# A nanobody against an antibiotic biosynthesis monooxygenase

The surface covered by this nanobody ran across a helical stretch of its target and onto an adjoining loop, with the N-terminal strand close by. It offered aromatic and aliphatic side chains, interspersed with charged groups and exposed backbone. The target was an antibiotic biosynthesis monooxygenase from Glycomycetaceae.

Target sequence: MLVVYRFAVSEGEADTFSRDAEGALGALASCDGYLRGGLGRAVDDFSDGDDTAWMLWTEWNGVGSYRRALSNFQVKMATPLLSRALPEASGFEVLAECEPGAEPVRTDSDRTADPDEARREAAR

Starting nanobody: QVQLVETGGGLVQPGGSLRLSCAASGFTFSSSWMGWARQVPGKGLEWVSYISTDGDTYYQDSVKGRFTISRDNAKSTVYLQMNSLKPEDTAVYYCATDRFDEALFRLVLSWGQGTQVTVSS

Modelled complex:
Amino acid sequence: MLVVYRFAVSEGEADTFSRDAEGALGALASCDGYLRGGLGRAVDDFSDGDDTAWMLWTEWNGVGSYRRALSNFQVKMATPLLSRALPEASGFEVLAECEPGAEPVRTDSDRTADPDEARREAAR
Amino acid sequence: QVQLVETGGGLVQPGGSLRLSCAASGFTFSSSWMGWARQVPGKGLEWVSYISTDGDTYYQDSVKGRFTISRDNAKSTVYLQMNSLKPEDTAVYYCATDRFDEALFRLVLSWGQGTQVTVSS
Repeated sequence: MLVVYRFAVSEGEADTFSRDAEGALGALASCDGYLRGGLGRAVDDFSDGDDTAWMLWTEWNGVGSYRRALSNFQVKMATPLLSRALPEASGFEVLAECEPGAEPVRTDSDRTADPDEARREAAR
Repeated sequence: QVQLVETGGGLVQPGGSLRLSCAASGFTFSSSWMGWARQVPGKGLEWVSYISTDGDTYYQDSVKGRFTISRDNAKSTVYLQMNSLKPEDTAVYYCATDRFDEALFRLVLSWGQGTQVTVSS
């Protein structure tokens, strides 16, 4: 499962935003089922006025892990930053992955209910 | 629609106390985290305290031991008891909740209008 937050950030805010976004990323990274993530800034600085596009992405082993992370206290503290994200769909199923020099590998669809989430909830 | 209405702000001397209240409607209050944030003049918005659906409480370090968050699910109301107030606590205090937006696939925030707290000698 891939989650992408996109932001429009003015040059005057960039240092404060970057620090807060690193905090949000660290909070998400502390949660079970987090795989990886990062913070990026647009290299080509196109057409959104004086603002630069920024992106925070995270990858999770399933929808359930991501949803549970949203109840974590440190993630709650990051919500003012994360809620600034542009009003665009943030959740993506990962349909294929490819390691350097390897053939692409197809992954299971996340569009249906997460069977691992349902089994874990039932098994408890 | 979600509505959050804060009350209880005012002018108080250092060392004094205030109790903020937030009346909530338009969502399932008992199933939602509730929180308080503040806008300090010349600074950004910062979280102050959260309370979970199960009543677990969390505080920013600068207010820990002085502020107490509580909730009354029967009245759909969250409270912030603020003791030993300091001039640096001067801010507009906002009640907040989040919800999962299925279309955006992320949390979105809802805020009240805010209530001013001024701590001055």

All structures were predicted, and every binding outcome was computed from them rather than measured. Residues are numbered sequentially along each chain, not by an antibody convention. At each step, a script made substitutions in the best design so far, called the incumbent.

At the outset, binder W33 in CDR1, W47 in the framework, and Y50 and Y58 in CDR2 covered the patch formed by target F73, K76, M77 and P80. CDR3 reached from the helices to the loop around target S90.

## The helical face around target K76

The first step made Y50→L in CDR2, where the tyrosine had rested against target K76. With this substitution, the binder was predicted to hold the target more firmly. The leucine lay against target M77, while binder F100 lost contact with target Y66. A compact aliphatic side chain may have fitted this largely nonpolar patch better than a phenol ring. L50 was carried forward.

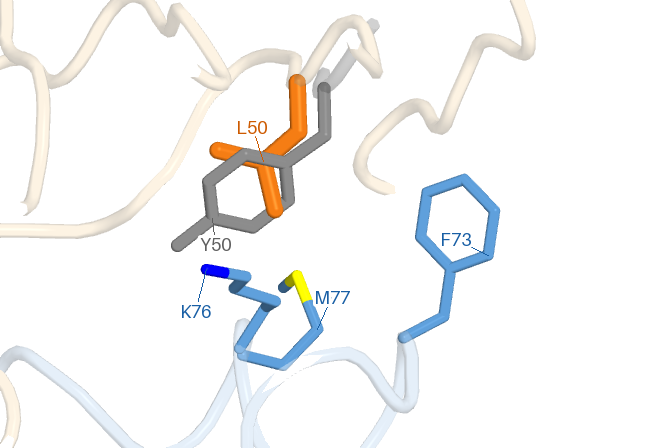
Y50→L, with the old side chain in gray, the new one in orange, and target F73, K76 and M77 in blue. Dashes in these pictures mark polar contacts in a single prediction; the text goes by what most predictions agree on, which may be fewer bonds.

Next, L107→I altered a CDR3 leucine that touched target L70. The variant was expected to bind less avidly than the incumbent and was set aside. Isoleucine still touched L70, and binder W47 gained a hydrogen bond to target T79, so the contacts did not explain the decline. Branching nearer the backbone may have suited the loop less well.

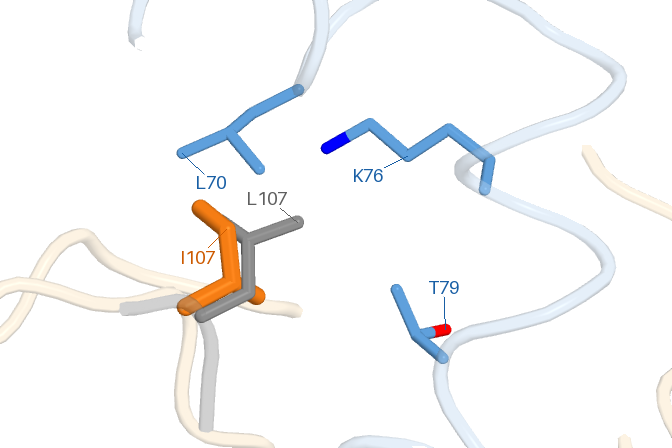
L107→I beside target L70, K76 and T79.

D98→F/F105→Y changed two CDR3 residues together. The aspartate had formed a salt bridge with target K76, while the phenylalanine had nestled among target M1, V63, Y66 and G91. Against the incumbent, the variant was modelled as the tighter binder, and both substitutions were kept.

F98 gave up the salt bridge but lay against target K76 and T79, and Y105 retained its predecessor's contacts, including a backbone hydrogen bond to Y66. Binder W47 shifted its hydrogen bond from the backbone of target K76 to that of M77. Binder W33 and L107 reached target S71 and K76, respectively, as binder L109 left target S83. Lysine's long hydrocarbon stem can support an aromatic ring, which may have helped, but neither substitution could be credited alone.

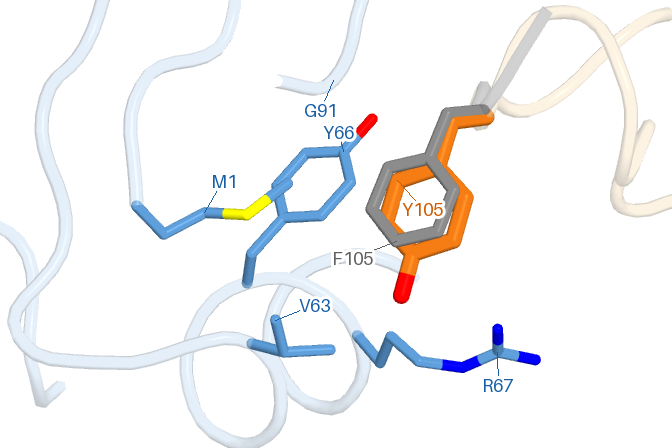
F105→Y among target M1, V63, Y66, R67 and G91.

## CDR3 between the target's loop and helices

R106→Y replaced an arginine that leaned on target Y5 and hydrogen-bonded to target S90 and the backbone of A85, L86 and E88. Predicted affinity fell sharply, and the incumbent stood. The variant could not be placed reliably on the target. A guanidinium group can donate hydrogen bonds to several carbonyls at once, an arrangement tyrosine probably could not reproduce.

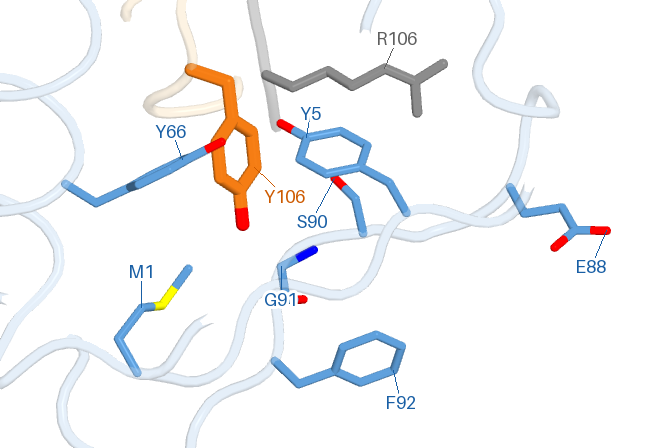
R106→Y near target Y5, Y66, E88 and S90.

F98→Y added a hydroxyl to the binder ring lying against target K76 and T79. The computed change in binding was a decrease, so phenylalanine stayed. Tyrosine kept both contacts and added a hydrogen bond to the K76 backbone, while binder L107 reached T79. However, binder W47 traded target P80 for F73 and lost its hydrogen bond to M77, and binder W33 left target S71. The new bond apparently did not repay the cost of accommodating a polar group and disturbing its neighbours.

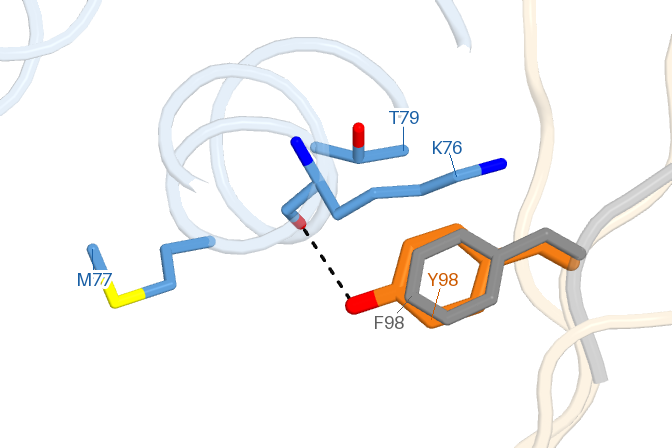
F98→Y beside target K76, M77 and T79.

R106→Q put a neutral amide in place of the arginine bonded to the target's loop. It was predicted to be strongly destabilizing for binding and was not retained. Glutamine touched target Y5 and S90 but made none of arginine's hydrogen bonds. Binder Y105 gained a backbone hydrogen bond to S90, while binder W33 and L107 lost target S71 and K76, respectively. Glutamine was probably too short, and had too few donors, to span the loop's carbonyls.

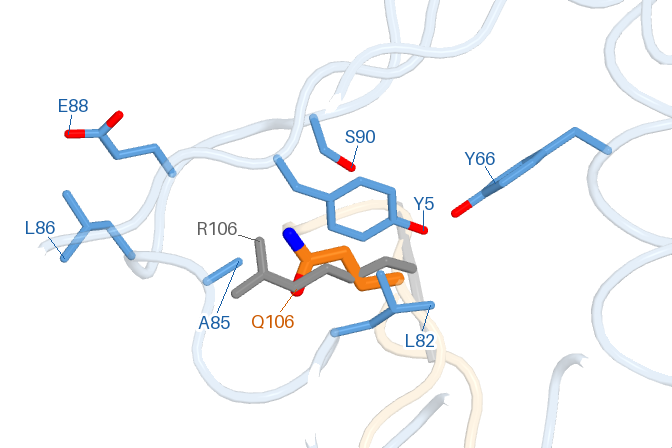
R106→Q with target Y5, A85, L86, E88 and S90.

F98→D/R106→H restored the original aspartate in place of the ring beside target K76 and T79, and exchanged the loop-binding arginine for histidine. In the model, the binder held the target far less firmly, and the pair was dropped. No dependable arrangement of the complex emerged. Earlier designs had accommodated D98, which made histidine the likelier cause, though it was not tested alone.

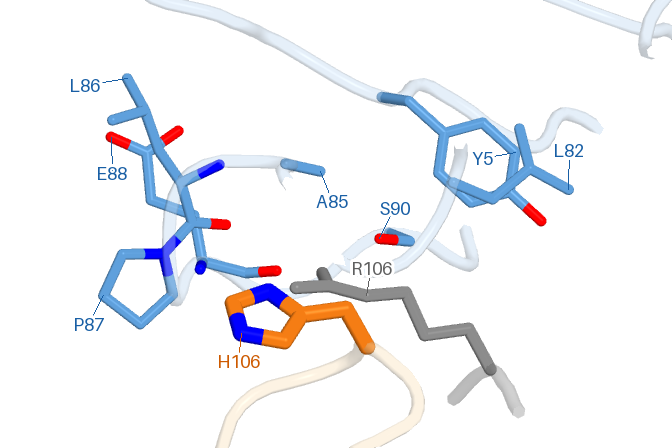
R106→H, laid onto the earlier design's pose, near target Y5, A85, L86, E88 and S90.

L109→Q changed a CDR3 leucine that by then rested on target T79 and P80. This variant was expected to bind much less avidly than the incumbent, which remained in place. Its position on the target was uncertain. Proline's ring and threonine's methyl group plausibly favored a hydrocarbon partner over an amide that had to shed water.

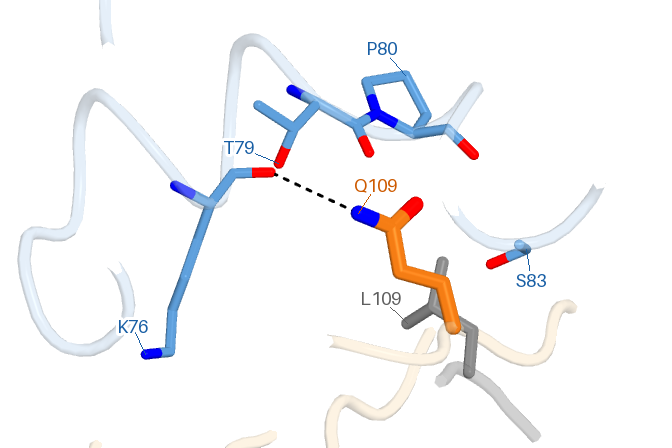
L109→Q beside target K76, T79, P80 and S83.

F98→N/L104→E replaced the ring against target K76 and T79, along with a leucine that covered target P87 and E88 and paired its backbone with that of S90. Compared with the incumbent, the variant was computed to bind far more weakly and was discarded. Its contacts could not be assigned with confidence. Glutamate may have been repelled by E88, and asparagine offered little nonpolar surface, but the effects were not separable.

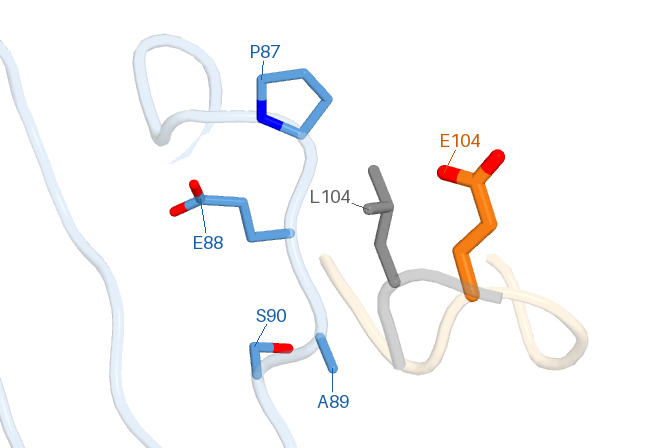
L104→E alongside target P87, E88, A89 and S90.

F98→H/R106→Y altered both the binder's contact with target K76 and T79 and its hydrogen bonds to the loop. Modelled affinity dropped steeply, leaving the incumbent unchanged. The complex was too uncertain to interpret. R106→Y had produced a large loss by itself, so the step revealed little about histidine at position 98.

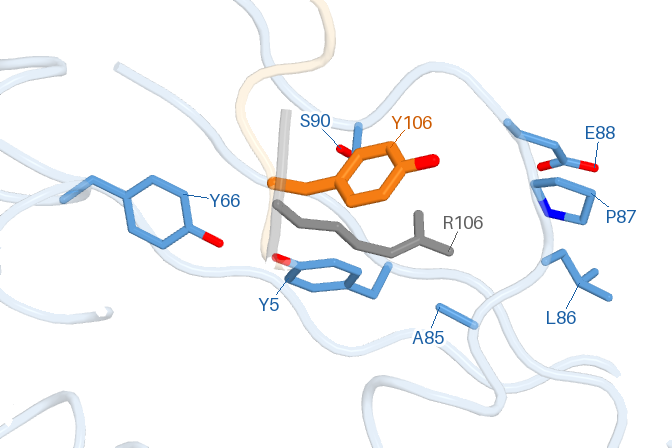
R106→Y amid target Y5, Y66, A85, L86, E88 and S90.

L107→G removed the side chain that lay against target L70 and K76. The predicted change in binding was a large decrease, and leucine was retained. No well-defined binding mode was found. Glycine probably left a gap in the nonpolar contact and may also have loosened CDR3 directly beside binder R106.

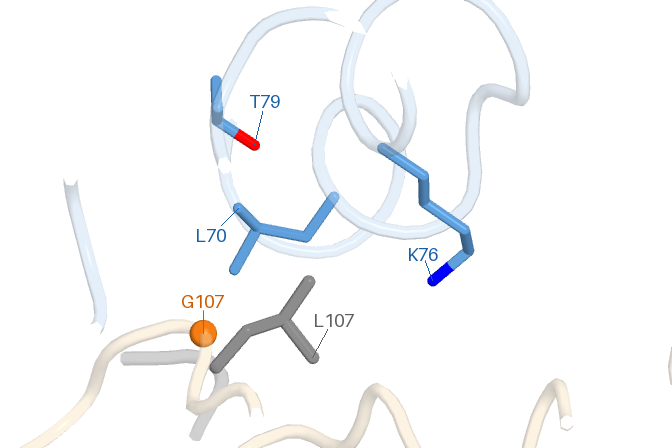
L107→G near target L70, K76 and T79.

R106→I placed a branched hydrocarbon where arginine had met target Y5 and the loop backbone. The computed verdict was severe destabilization of binding, and the variant was set aside. It had no trustworthy placement on the target. With no side-chain donors, isoleucine would presumably have left the loop's carbonyls without partners.

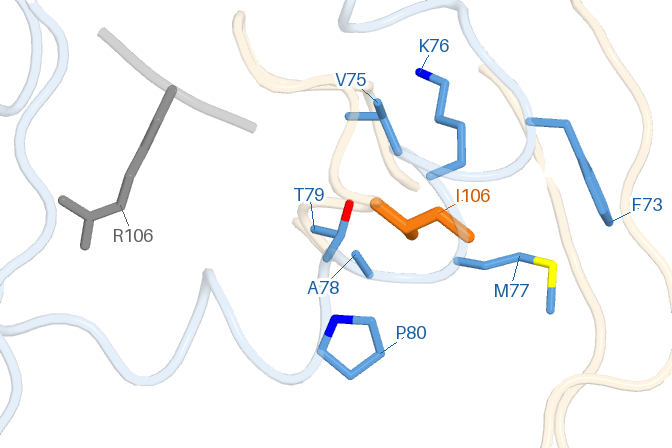
R106→I, laid onto the earlier design's pose, with target F73, K76, M77, T79 and P80.

L104→S/R106→M changed the leucine over target P87 and E88 together with the arginine bonded to the same loop. The binder was predicted to grip the target much less firmly, and neither substitution was kept. The geometry remained unresolved. Methionine had much of arginine's reach but none of its donors, and serine offered less packing surface than leucine, so either could have contributed.

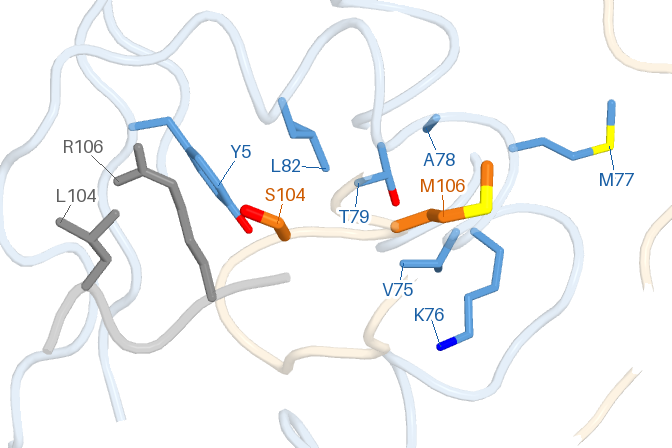
L104→S/R106→M, laid onto the earlier design's pose, with target Y5, K76, M77, T79 and L82.

## The patches around target Y66 and F73

Y105→N shortened the binder residue lodged among target M1, V63, Y66 and G91. The variant was expected to bind less avidly than the incumbent, so tyrosine stayed. Asparagine preserved the backbone hydrogen bond to Y66 and the contact with G91, but lost the packing against M1, V63 and Y66. The broad ring shared by phenylalanine and tyrosine seemed to be what this site favored.

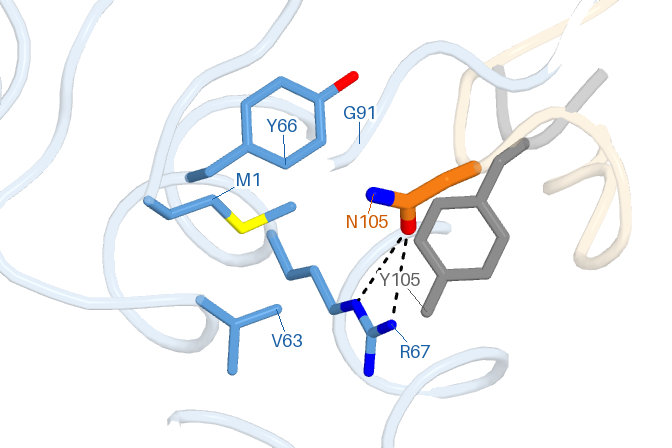
Y105→N among target M1, V63, Y66, R67 and G91.

S52→N changed a CDR2 serine that had no consistent contact with the target. Set against the incumbent, the variant was predicted to bind more tightly, and it took the incumbent's place. Asparagine only grazed target F73, too little to explain the gain. An effect on the shape of CDR2 was one possibility.

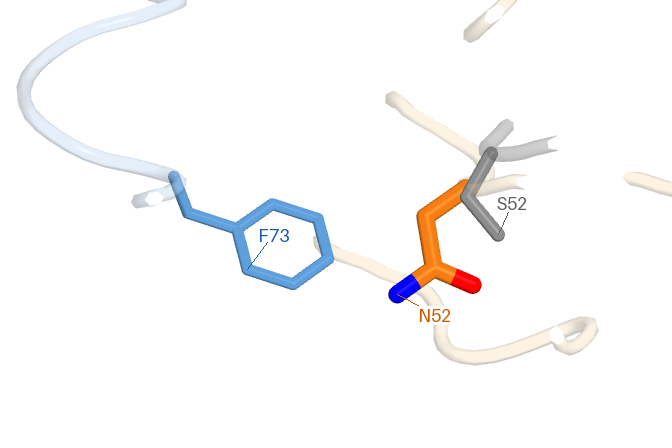
S52→N near target F73.

L50→W/L109→T replaced one leucine that by then touched target F73 and another that rested on T79 and P80. Computed affinity fell a long way, and both leucines were retained. W50 met target M77, while T109 lost the leucine's packing and made a backbone hydrogen bond to target S83. Binder F98 and W111 picked up target M77 and P80, respectively, but binder W47 lost P80 and its hydrogen bond to M77, and binder W33 left target S71. Added bulk at one site, reduced nonpolar surface at the other, or both may have shifted the binder.

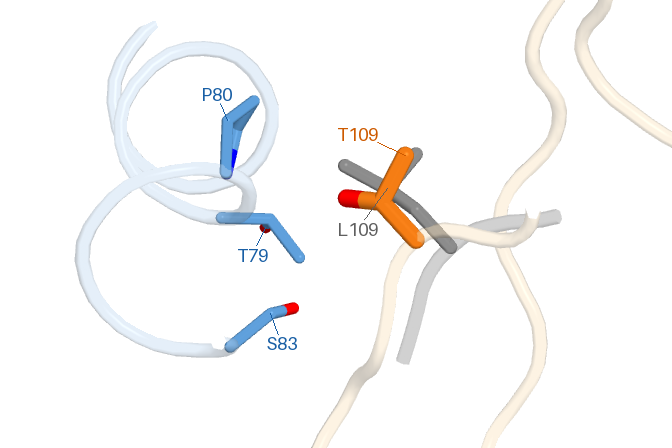
L109→T beside target T79, P80 and S83.

## The CDR3 contacts at target S90 and L70

L104→M/R106→G exchanged the leucine against target P87 and E88 and removed the arginine side chain bonded to the loop around S90. The modelled change in binding was a steep decrease, and the incumbent stood. The variant could not be located reliably on the target. Loss of arginine was the likelier cause, given the single substitutions there, although methionine's part remained unknown.

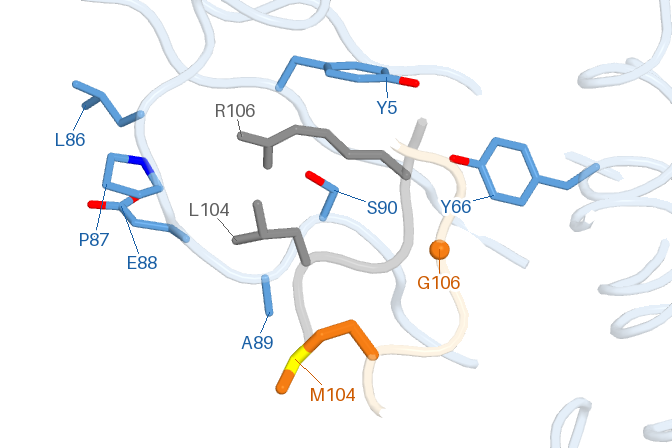
L104→M/R106→G, laid onto the earlier design's pose, near target Y5, L86, P87, E88 and S90.

L50→M/L107→N altered the binder leucine touching target F73 and the one touching L70 and K76. The pair was predicted to destabilize binding greatly and was rejected. No credible set of contacts emerged. A polar residue at position 107 may have been costly, as other departures from leucine had been, but it was not tested apart from M50.

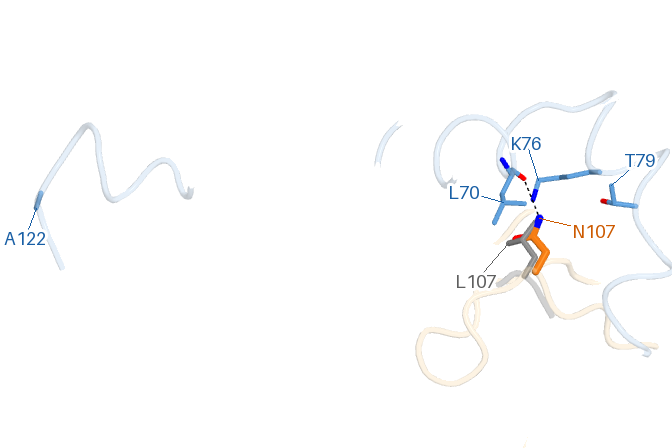
L107→N with target L70, K76, T79 and A122.

## The interface as a whole

The best design carried Y50→L/S52→N/D98→F/F105→Y. It was predicted to bind far better than the starting nanobody, and its interface was modelled with confidence.

Final sequence: QVQLVETGGGLVQPGGSLRLSCAASGFTFSSSWMGWARQVPGKGLEWVSLINTDGDTYYQDSVKGRFTISRDNAKSTVYLQMNSLKPEDTAVYYCATFRFDEALYRLVLSWGQGTQVTVSS

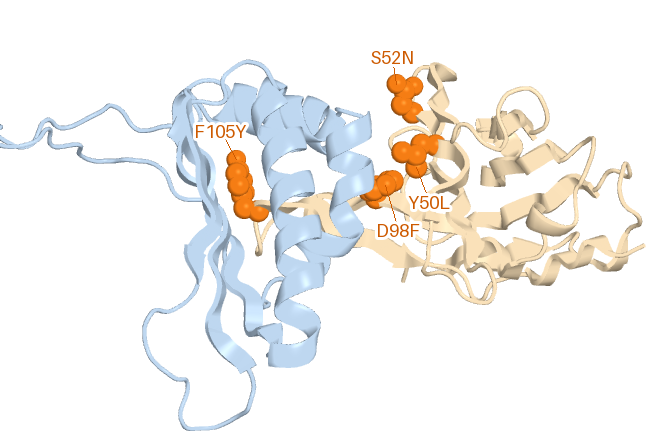
The final complex, with the target in pale blue, the binder in pale orange, and the side chains that differ from the start as orange spheres.

The predictions favored, most consistently, arginine at binder position 106, donating hydrogen bonds to the backbone of target A85, L86 and E88 and to S90. Every variant without it suffered a large predicted loss. Around it they favored an aromatic ring at 105 against target M1, V63 and Y66, leucine at 107 against target L70 and K76, and leucine at 109 against target T79 and P80. Binder L104 covered target P87 and E88, although it was never varied alone.

Across the helical face, the favored design combined leucine at 50, asparagine at 52 and phenylalanine rather than tyrosine at 98, alongside the unvaried binder aromatics W33, W47, Y58 and F100. The predictions argued against shrinking the nonpolar CDR3 contacts or making them polar, and against accepting a new hydrogen bond at the expense of established packing.